A nanobody against a Treponema nucleotidyltransferase domain: sequence changes and predicted binding

The target is a nucleotidyltransferase domain-containing protein from an unclassified Treponema, and the sequence used may be only one domain of it. Proteins of this family typically transfer a nucleotide onto another molecule. The binder is a nanobody, a single antibody domain that contacts its target mainly through three variable loops, CDR1, CDR2 and CDR3. Every structure here is modelled, and every effect on binding is a computed prediction, not a laboratory measurement. Residues are numbered sequentially along each chain, so antibody numbering schemes do not apply.

Target sequence: MDTPSLDPVIATLLAELRASLGPAIREVWLFGSRARGDAQDGSDYDLLVVANGEVSDLKRKVQDAEWACMELHNALVSSIVYTEAQWDERKQTPFGWNIQREGKLVA

Starting nanobody sequence: QVQLQESGGGLVQPGGSLRLSCAASGSISSIYAMGWYRQPPGKQREWVATILKSGGINYADSVKGRFAISRDNAKNTVYLQMNDLKPEDTAVYYCNALQKGTVSWGQGTQVTVSS

Backbone model:
């Protein structure tokens, strides 16, 4: 069965985030060259993770997930972590407009 | 390369239970994570549950408290126990396995919840 392709790197990141944060995960966006479709092999993954919780704990868990991607796939994932309140504010900036325009919601 | 075979689907009345199995074979020693997904009629495939090699487990909000994922390492099989089934749970259920550089999928098993 073919499924909409889920890049193994993104699949790994999501599996880790889902296992550690579960319902606290609100949105996960892919942006940058891989979202635009102009990435080459080896390009970084740019992710935005929107979650509820204490920011330092969220960042630590996201870093663990990024490490899993490096360990398993030799892939560099660079994540921005916002709470829902922070994302609501940043949606109204050029950065937020770019993610909403060119990004792909992956979770 | 890992091959996955789902089984255990079927027709069940609302409120009933089913247990799905996903047997893994082939290059299984490097499986990092396994998960269950479902594709309801006319809808996109959606995540249901994840189990990591490390033992981490979580569920989608829509099934939390009703579904339970588990693993039997001796049989290289992951299960999804589905309780209190609702018509909204009707879907083809797929398992997947994550390994270095690849994601493998099973062929799916149909679950139909109808009175």
């Amino acid at each position: 069965m073919d499924t909409p392709s889920l890049d193994p790197v993104i699949a790994t990141l999501l599996a880790e985030l889902r296992a550690s944060l579960g319902p606290a995960i609100r949105e996960v966006w892919l942006f940058g060259s891989r979202a635009r479709g102009d990435a080459q092999d080896g390009s970084d993954y740019d992710l935005l993770v929107v979650a509820n919780g204490e920011v330092s704990d969220l960042k630590r868990k996201v870093q663990d997930a990024e490490w899993a991607c490096m360990e398993l796939h030799n892939a560099l994932v660079s994540s921005i972590v916002y709470t829902e309140a922070q994302w609501d504010e940043r949606k109204q900036t050029p950065f937020g407009w770019n993610i909403q325009r060119e990004g792909k919601l992956v979770a | 390369q890992v091959q996955l075979q789902e089984s255990g689907g079927g027709l069940v009345q609302p409120g009933g239970s089913l247990r799905l199995s996903c047997a893994a074979s082939g290059s299984i020693s490097s499986i990092y994570a396994m998960g269950w997904y479902r594709q309801p009629p006319g809808k996109q495939r959606e995540w249901v549950a994840t189990i990591l090699k490390s033992g981490g487990i979580n569920y989608a909000d829509s099934v939390k408290g009703r579904f339970a994922i588990s693993r039997d390492n001796a049989k290289n099989t992951v299960y999804l126990q589905m309780n209190d089934l609702k018509p909204e749970d009707t879907a083809v259920y797929y398992c997947n396995a994550l390994q270095k550089g690849t994601v493998s999928w099973g062929q799916g098993t149909q679950v139909t919840v109808s009175s």

The site lies mostly on helical parts of the target. One stretch, near the start of the chain, presents the small residues Ala11, Ala15 and Ala19 together with Thr12 and the charged Glu16 and Arg18, and it ends in a loop at Gly22 and Pro23. A second stretch adds Glu71, Leu72 and His73. The surface is therefore largely small and nonpolar, with a few charges and some exposed backbone.

In the starting model, the nanobody's Tyr32 in CDR1 touches target Thr12, Glu16 and Leu72 and hydrogen-bonds to Glu16. In CDR2, Leu52 lies against Ala15 and Ala19, Thr50 meets Ala15, and the Asn58 side chain hydrogen-bonds to the backbone of Arg18. In CDR3, Leu98 covers Ala11 and Thr12, Lys100 rests on Leu72, the backbone of Gly101 hydrogen-bonds to His73, and Val103 sits on Pro8. The framework residue Trp47 touches Arg18. This starting design is the first current lead, and each design below is compared with the lead of its moment.

1. The first design carries the mutation T102K, in CDR3. Predicted binding is greatly reduced, and the current lead stays in place. Thr102 makes only marginal contact with target Pro8, so little is lost by removing it. With lysine there, however, the model no longer settles on a reliable placement of the nanobody. A likely reason is size: a much longer side chain has to be accommodated where a short one sits at the edge of the contact.

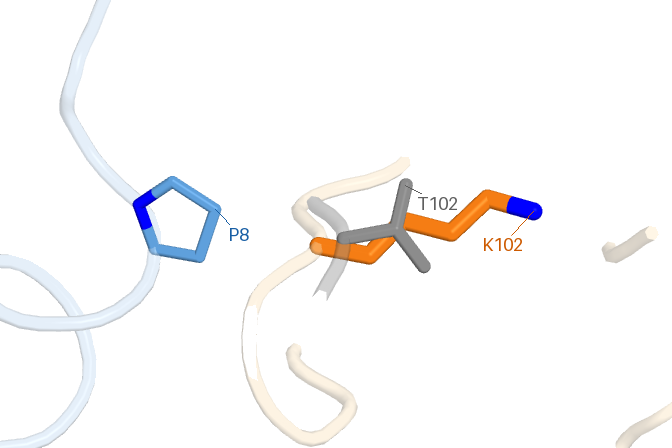
Close-up of T102K laid onto the earlier design's pose, with the old side chain in gray, the new one in orange and target residue Pro8 in blue. Only one of the repeated predictions is pictured each time, with dashes for its possible hydrogen bonds; the discussion ignores those that don't recur across predictions.

2. Three mutations come together in the next design: N58R in CDR2, and G101A and V103L in CDR3. Compared with the current lead, its predicted binding is much reduced, and none of the three is kept. In the lead, Asn58 bonds to the backbone of Arg18 and touches Ala19 and Gly22, Gly101 bonds to His73 through its own backbone, and Val103 lies on Pro8. No dependable interface is predicted for the variant. Arginine is far bulkier than asparagine and may not fit beside Ala19 and Gly22, but the trio cannot be separated, so no single mutation can be blamed.

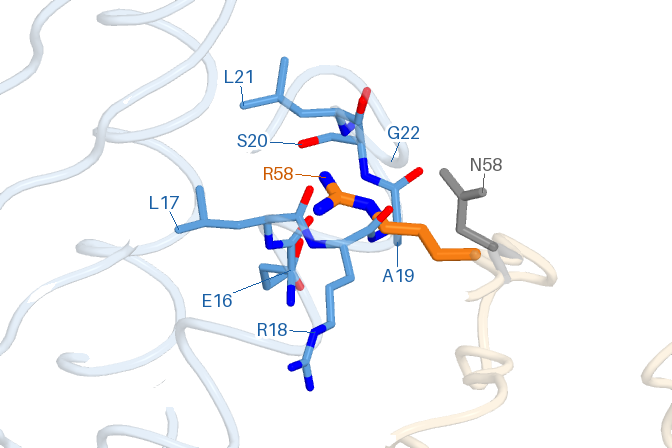
Close-up of N58R laid onto the earlier design's pose, with target residues including Arg18, Ala19 and Gly22.

3. Y32F in CDR1 is combined with L98A and Q99M in CDR3. The outcome is a large reduction in predicted binding, and the current lead is retained. Tyr32 contributes contacts with Thr12, Glu16 and Leu72 as well as its hydrogen bond to Glu16, while Leu98 covers Ala11 and Thr12. Gln99 only grazes Leu72 and His73. Phenylalanine keeps the aromatic ring but has no hydroxyl to hydrogen-bond with, and alanine offers less nonpolar surface than leucine. Either loss could matter. The model gives no trustworthy placement, and the design does not show which mutation is responsible.

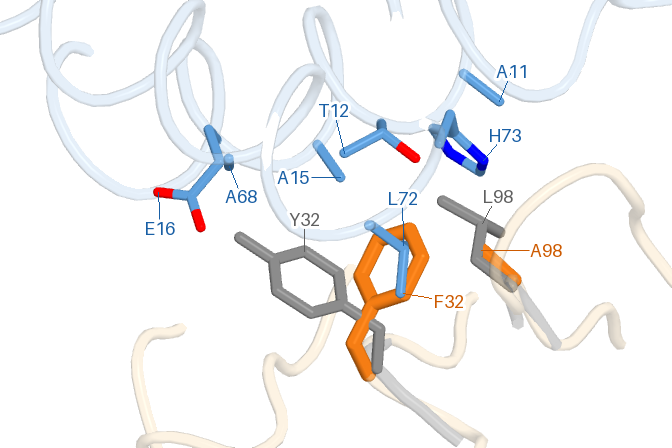
Close-up of Y32F and L98A laid onto the earlier design's pose, with target residues including Ala11, Thr12, Glu16 and Leu72.

4. This design joins S30N in CDR1 with K100R and T102S in CDR3. Predicted binding is improved, and all three mutations pass into the new current lead. Residue 30 has no lasting contact with the target before or after, and Ser102 stays as marginal to Pro8 as Thr102 was. The visible change is at position 100: Lys100 only rested on Leu72, whereas the Arg100 side chain keeps that contact and also hydrogen-bonds to the backbone of Glu71 and Leu72. Val103, itself unchanged, now reaches Leu6 and Ala11. Arginine can form more hydrogen bonds than lysine, which plausibly helps, although the mutations are not tested apart here.

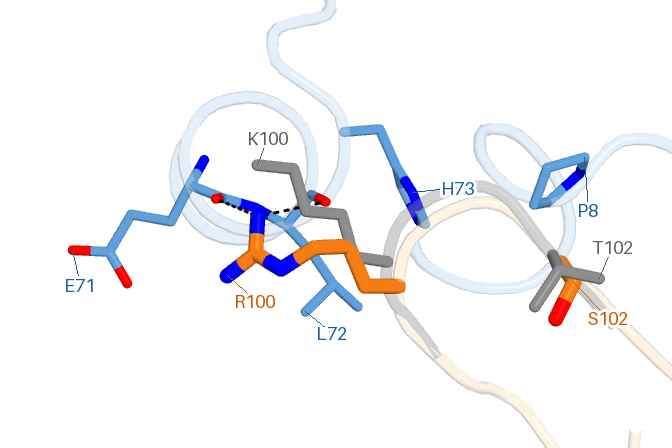
Close-up of K100R and T102S, with target residues Pro8, Glu71, Leu72 and His73.

5. A single mutation, Y32R, is made in CDR1 of the new lead. Predicted binding is greatly reduced, so Tyr32 stays. In this lead Tyr32 touches Glu16 and Leu72 and hydrogen-bonds to Glu16. Arginine carries a positive charge that might be expected to suit the negative Glu16, yet the interface is no longer predicted with any confidence. The inference is that charge attraction does not replace the aromatic surface that tyrosine offers.

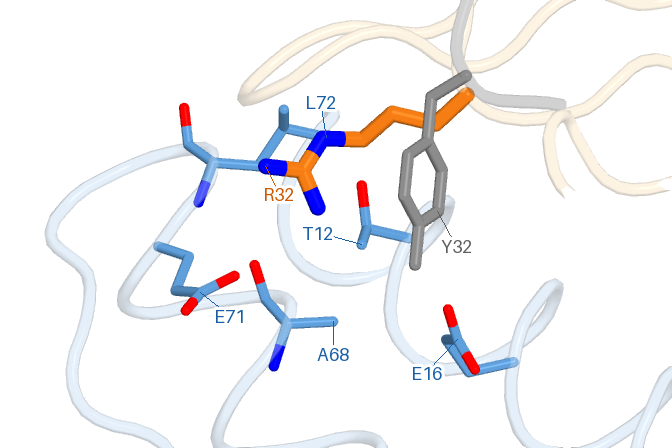
Close-up of Y32R laid onto the earlier design's pose, with target residues including Thr12, Glu16 and Leu72.

6. Y32N in CDR1, N58L in CDR2 and S102L in CDR3 are introduced together. The design's predicted binding is sharply reduced relative to the current lead, which is unchanged. Asparagine at 32 is polar but has no ring to lie against Leu72. Leucine at 58 cannot make the side-chain hydrogen bond that Asn58 makes to the backbone of Ala19, and leucine at 102 is larger than the serine that skirts Pro8. Each replacement is a plausible source of harm, but the model yields no firm placement and the three effects cannot be told apart.

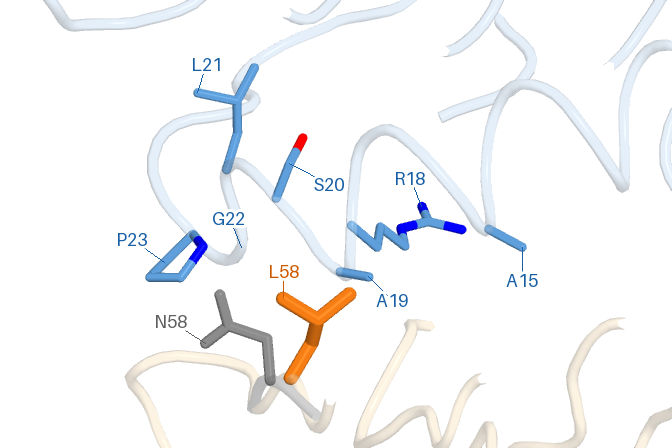
Close-up of N58L laid onto the earlier design's pose, with target residues including Arg18, Ala19, Gly22 and Pro23.

7. Y32I is the only mutation in this design. Once more predicted binding is reduced by a wide margin, and the current lead keeps its tyrosine. Isoleucine is nonpolar and could in principle suit Leu72, but it cannot hydrogen-bond to Glu16 through its side chain and it lacks the aromatic ring. That double loss probably explains why a reliable interface is no longer found.

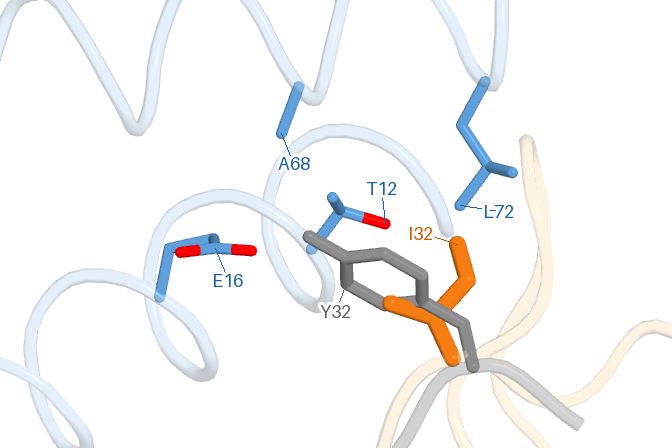
Close-up of Y32I laid onto the earlier design's pose, with target residues Thr12, Glu16, Ala68 and Leu72.

8. The same CDR1 position receives lysine in the mutation Y32K. Predicted binding is again greatly reduced, and the mutation is dropped. Like arginine, lysine is positively charged and would face Glu16, and like arginine it leaves the model without a convincing placement. The inference is the same: a positive charge alone does not substitute for a side chain that both covers Leu72 with a ring and bonds to Glu16.

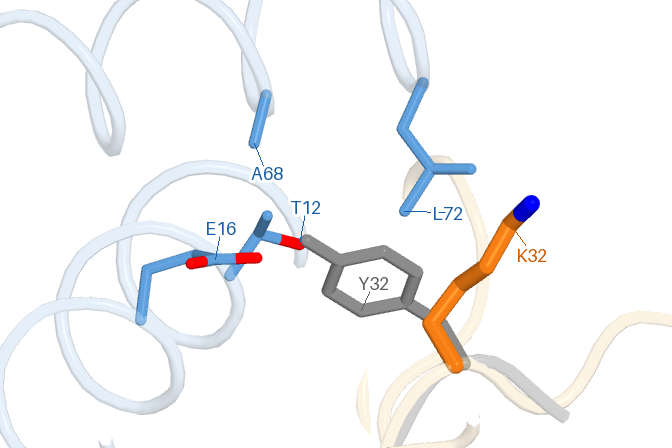
Close-up of Y32K laid onto the earlier design's pose, with target residues Thr12, Glu16, Ala68 and Leu72.

9. Y59F changes one residue near the end of CDR2. Predicted binding is essentially unchanged, and the current lead is kept without it. Tyr59 only skims target Pro23, and Phe59 does the same. The two side chains differ by a single hydroxyl, which appears to do little here. Trp105, a framework residue, gains a contact with target Met1, but this brings no predicted benefit.

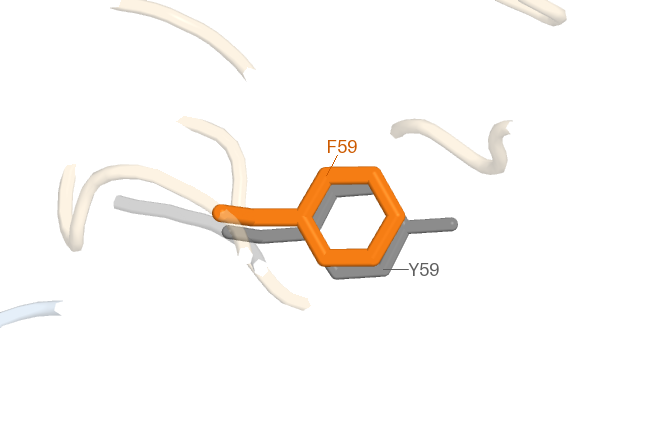
Close-up of Y59F, where no target residue is close enough to be drawn.

10. In CDR2, the mutation L52H is made alone. The result is a large reduction in predicted binding, and Leu52 remains in the current lead. Leu52 lies against Ala15 and Ala19, two small nonpolar residues on the helix. Histidine is polar, which probably makes it a poor match for that surface, and the predicted interface loses its reliability.

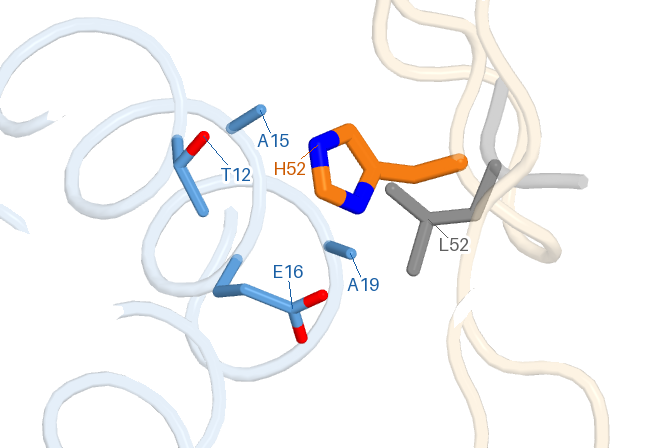
Close-up of L52H, with target residues Thr12, Ala15, Glu16 and Ala19.

11. This design combines I28V in CDR1, S54T in CDR2 and V103D in CDR3. Predicted binding is much reduced, and the current lead stands. Ile28 and Ser54 have no lasting contact with the target, whereas Val103 touches Leu6 and Ala11. Placing a negatively charged aspartate against those nonpolar residues is the likeliest problem, but this is suspicion, not proof, because the three mutations are never separated and the variant has no dependable modelled interface.

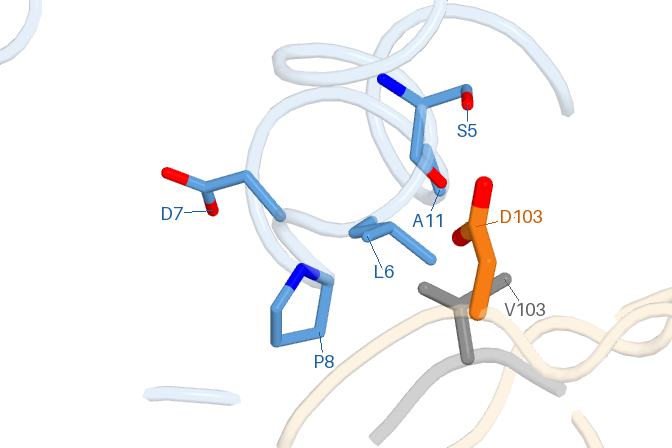
Close-up of V103D laid onto the earlier design's pose, with target residues including Leu6, Pro8 and Ala11.

12. R100V removes the arginine from CDR3. Predicted binding is greatly reduced, and Arg100 is kept. Here the model still places the nanobody, so the contacts can be compared. Val100 continues to touch Leu72, but the hydrogen bonds from the Arg100 side chain to the backbone of Glu71 and Leu72 are gone. Tyr32 also lets go of Glu16 and hydrogen-bonds to Thr12 instead, and Val103 loses Leu6. The comparison suggests that nonpolar contact with Leu72 is not enough at this position, since valine's side chain cannot hydrogen-bond.

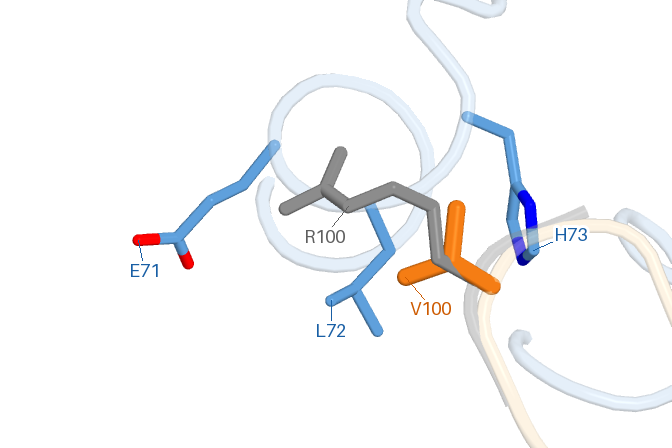
Close-up of R100V, with target residues Glu71, Leu72 and His73.

13. N58Q tests CDR2 position 58 by itself. Predicted binding is reduced by a large margin, and the mutation is not carried forward. Asn58 hydrogen-bonds to the backbone of Ala19 and touches Ala19 and Gly22. Glutamine has the same amide group on a slightly longer side chain, yet no reliable interface is predicted. The extra length may be what the tight surroundings do not accept.

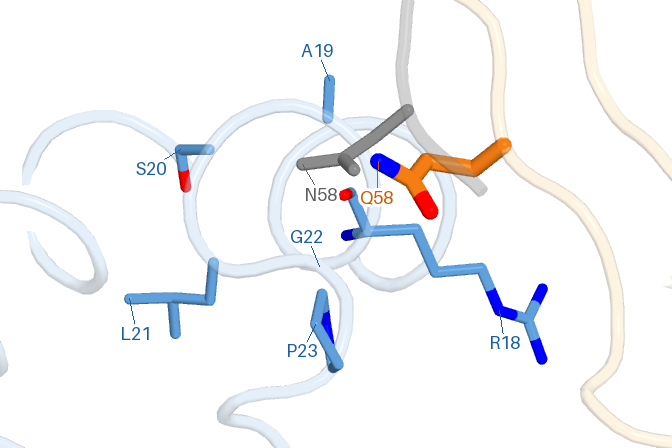
Close-up of N58Q, with target residues including Arg18, Ala19, Gly22 and Pro23.

14. The mutation G56R adds a long side chain to CDR2. Predicted binding is greatly improved, and the design becomes the current lead. Gly56 has no side chain and makes no lasting contact with the target. Arg56 lies against Ala19, next to the area already covered by Leu52 and Asn58, and Trp105 gains a contact with Met1. Added contact area is a reasonable explanation, though these modest gains may not account for the whole effect.

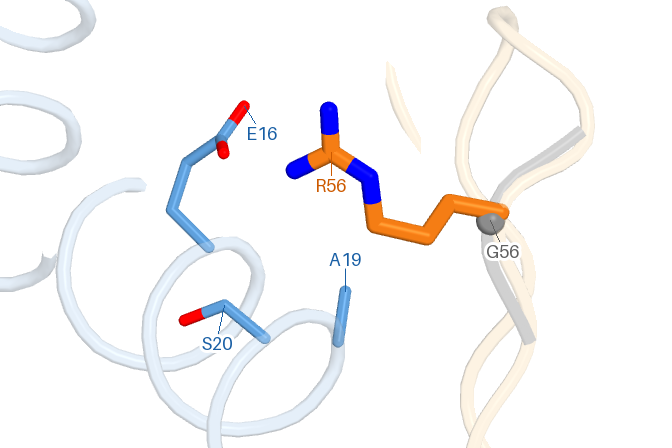
Close-up of G56R, with target residues Glu16, Ala19 and Ser20.

15. Three CDR2 mutations, T50D, L52I and Y59G, are applied to the new lead. Predicted binding is greatly reduced, and all three are left behind. Asp50 stays loosely near Ala15 and Arg18, and Ile52 still covers Ala15 and Ala19, while Gly59 gives up the slight contact with Pro23. The larger changes are at residues that were not mutated: Asn58 loses its hydrogen bond to the backbone of Ala19 and shifts its contact to Arg18, and Trp47 leaves Gly22. New contacts from Gln39 to Met1 and from Trp105 to Leu6 do not compensate. Losing the Asn58 bond fits the poorer prediction, but which mutation causes it is unresolved.

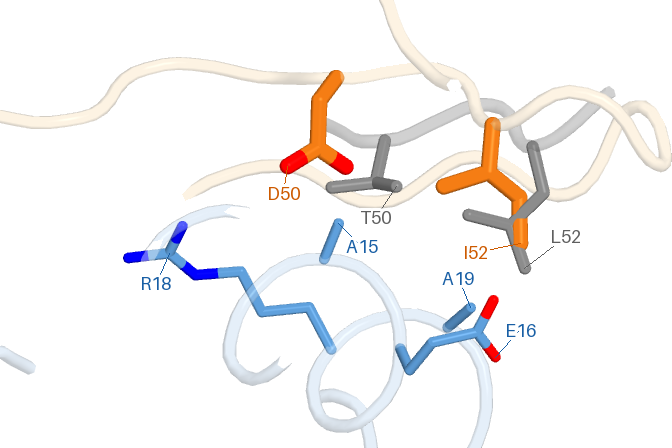
Close-up of T50D and L52I, with target residues Ala15, Glu16, Arg18 and Ala19.

16. CDR2 is changed again with T50S, L52Y and R56E together. Compared with the current lead, predicted binding is much reduced, and Arg56 is retained. Tyr52 would bring a much bulkier side chain to Ala15 and Ala19, and Glu56 would replace a positive charge with a negative one beside Ala19. Either could disturb the interface, which is no longer confidently modelled. Ser50 is the mildest of the three replacements, but the design cannot clear it or assign blame.

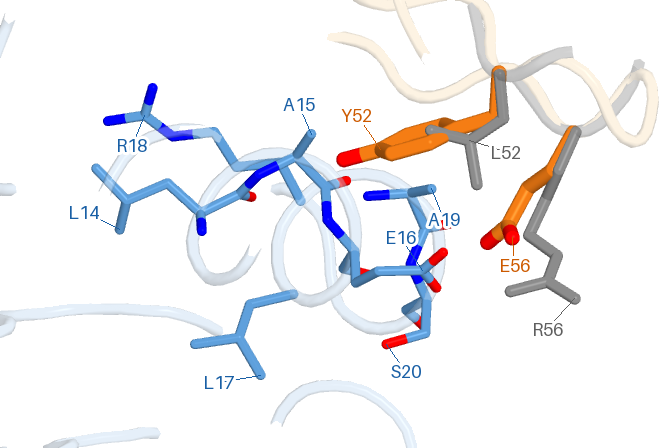
Close-up of L52Y and R56E laid onto the earlier design's pose, with target residues including Ala15, Glu16, Ala19 and Ser20.

17. L98I exchanges one nonpolar CDR3 residue for another of the same size. Predicted binding is improved, and the mutation enters the lead. Leu98 touches Pro8, Ala11 and Thr12; Ile98 keeps Ala11 and Thr12 but gives up Pro8. The contacts therefore do not explain the gain. Isoleucine's different branching may suit the surface better, but that remains a guess.

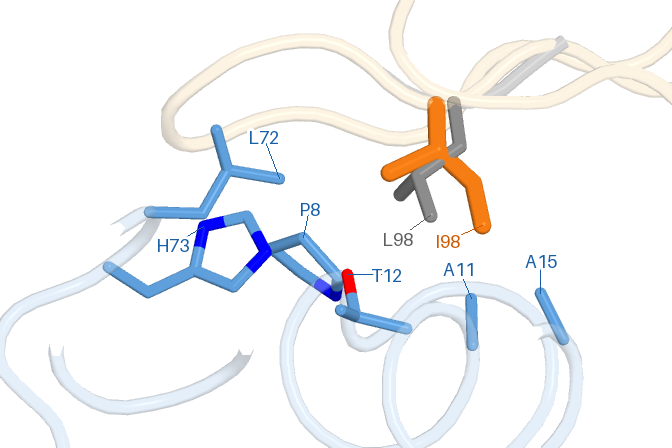
Close-up of L98I, with target residues including Pro8, Ala11 and Thr12.

The last lead is the best design overall. It differs from the starting nanobody by S30N, G56R, L98I, K100R and T102S, and its predicted binding is greatly improved over the start.

Final nanobody sequence: QVQLQESGGGLVQPGGSLRLSCAASGSISNIYAMGWYRQPPGKQREWVATILKSGRINYADSVKGRFAISRDNAKNTVYLQMNDLKPEDTAVYYCNAIQRGSVSWGQGTQVTVSS

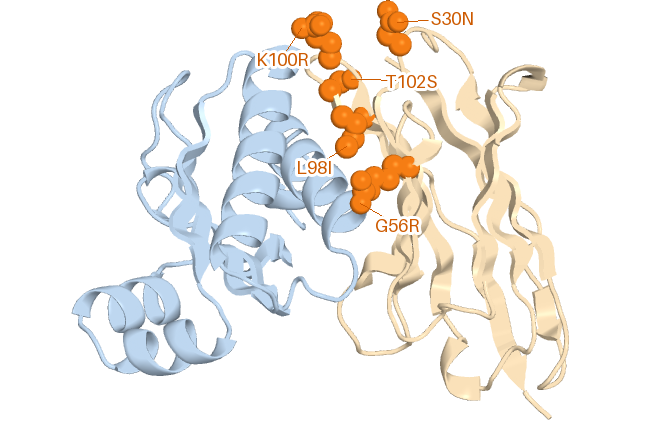
The whole final complex, with the target in pale blue, the nanobody in pale orange and the side chains that differ from the start shown as orange spheres.

The modelled interface of this design shows what the target appears to want. The predictions favor tyrosine at position 32, where an aromatic ring beside Leu72 is joined to a hydrogen bond with Glu16. Arginine, lysine and isoleucine each fail there alone, so neither charge nor nonpolar character suffices. Asparagine is favored at 58, where its side chain bonds to the backbone of Arg18 and Ala19; even glutamine is poorly tolerated. Position 52 calls for a nonpolar side chain against Ala15 and Ala19. Leucine serves, histidine does not, and isoleucine and tyrosine remain unresolved because they were tried only in combinations.

Arginine is favored at 100 for its bonds to the backbone of Glu71 and Leu72, and at 56, where it lies over Ala19 and Ser20. At 98, isoleucine is predicted to be better than leucine, for reasons the contacts leave open. Val103 meets a mostly nonpolar patch of Leu6, Pro8 and Ala11, so a charge there looks risky, though aspartate was never tested alone. Gly101 contributes a backbone bond to His73, and its tolerance of change is unknown. Position 102 seems best kept short, since lysine alone is harmful in the predictions, while position 59 accepts phenylalanine without penalty. Overall, the predictions favor compact nonpolar side chains over the alanines, hydrogen-bonding side chains where target backbone is exposed, and caution with bulk or charge wherever the fit is already close.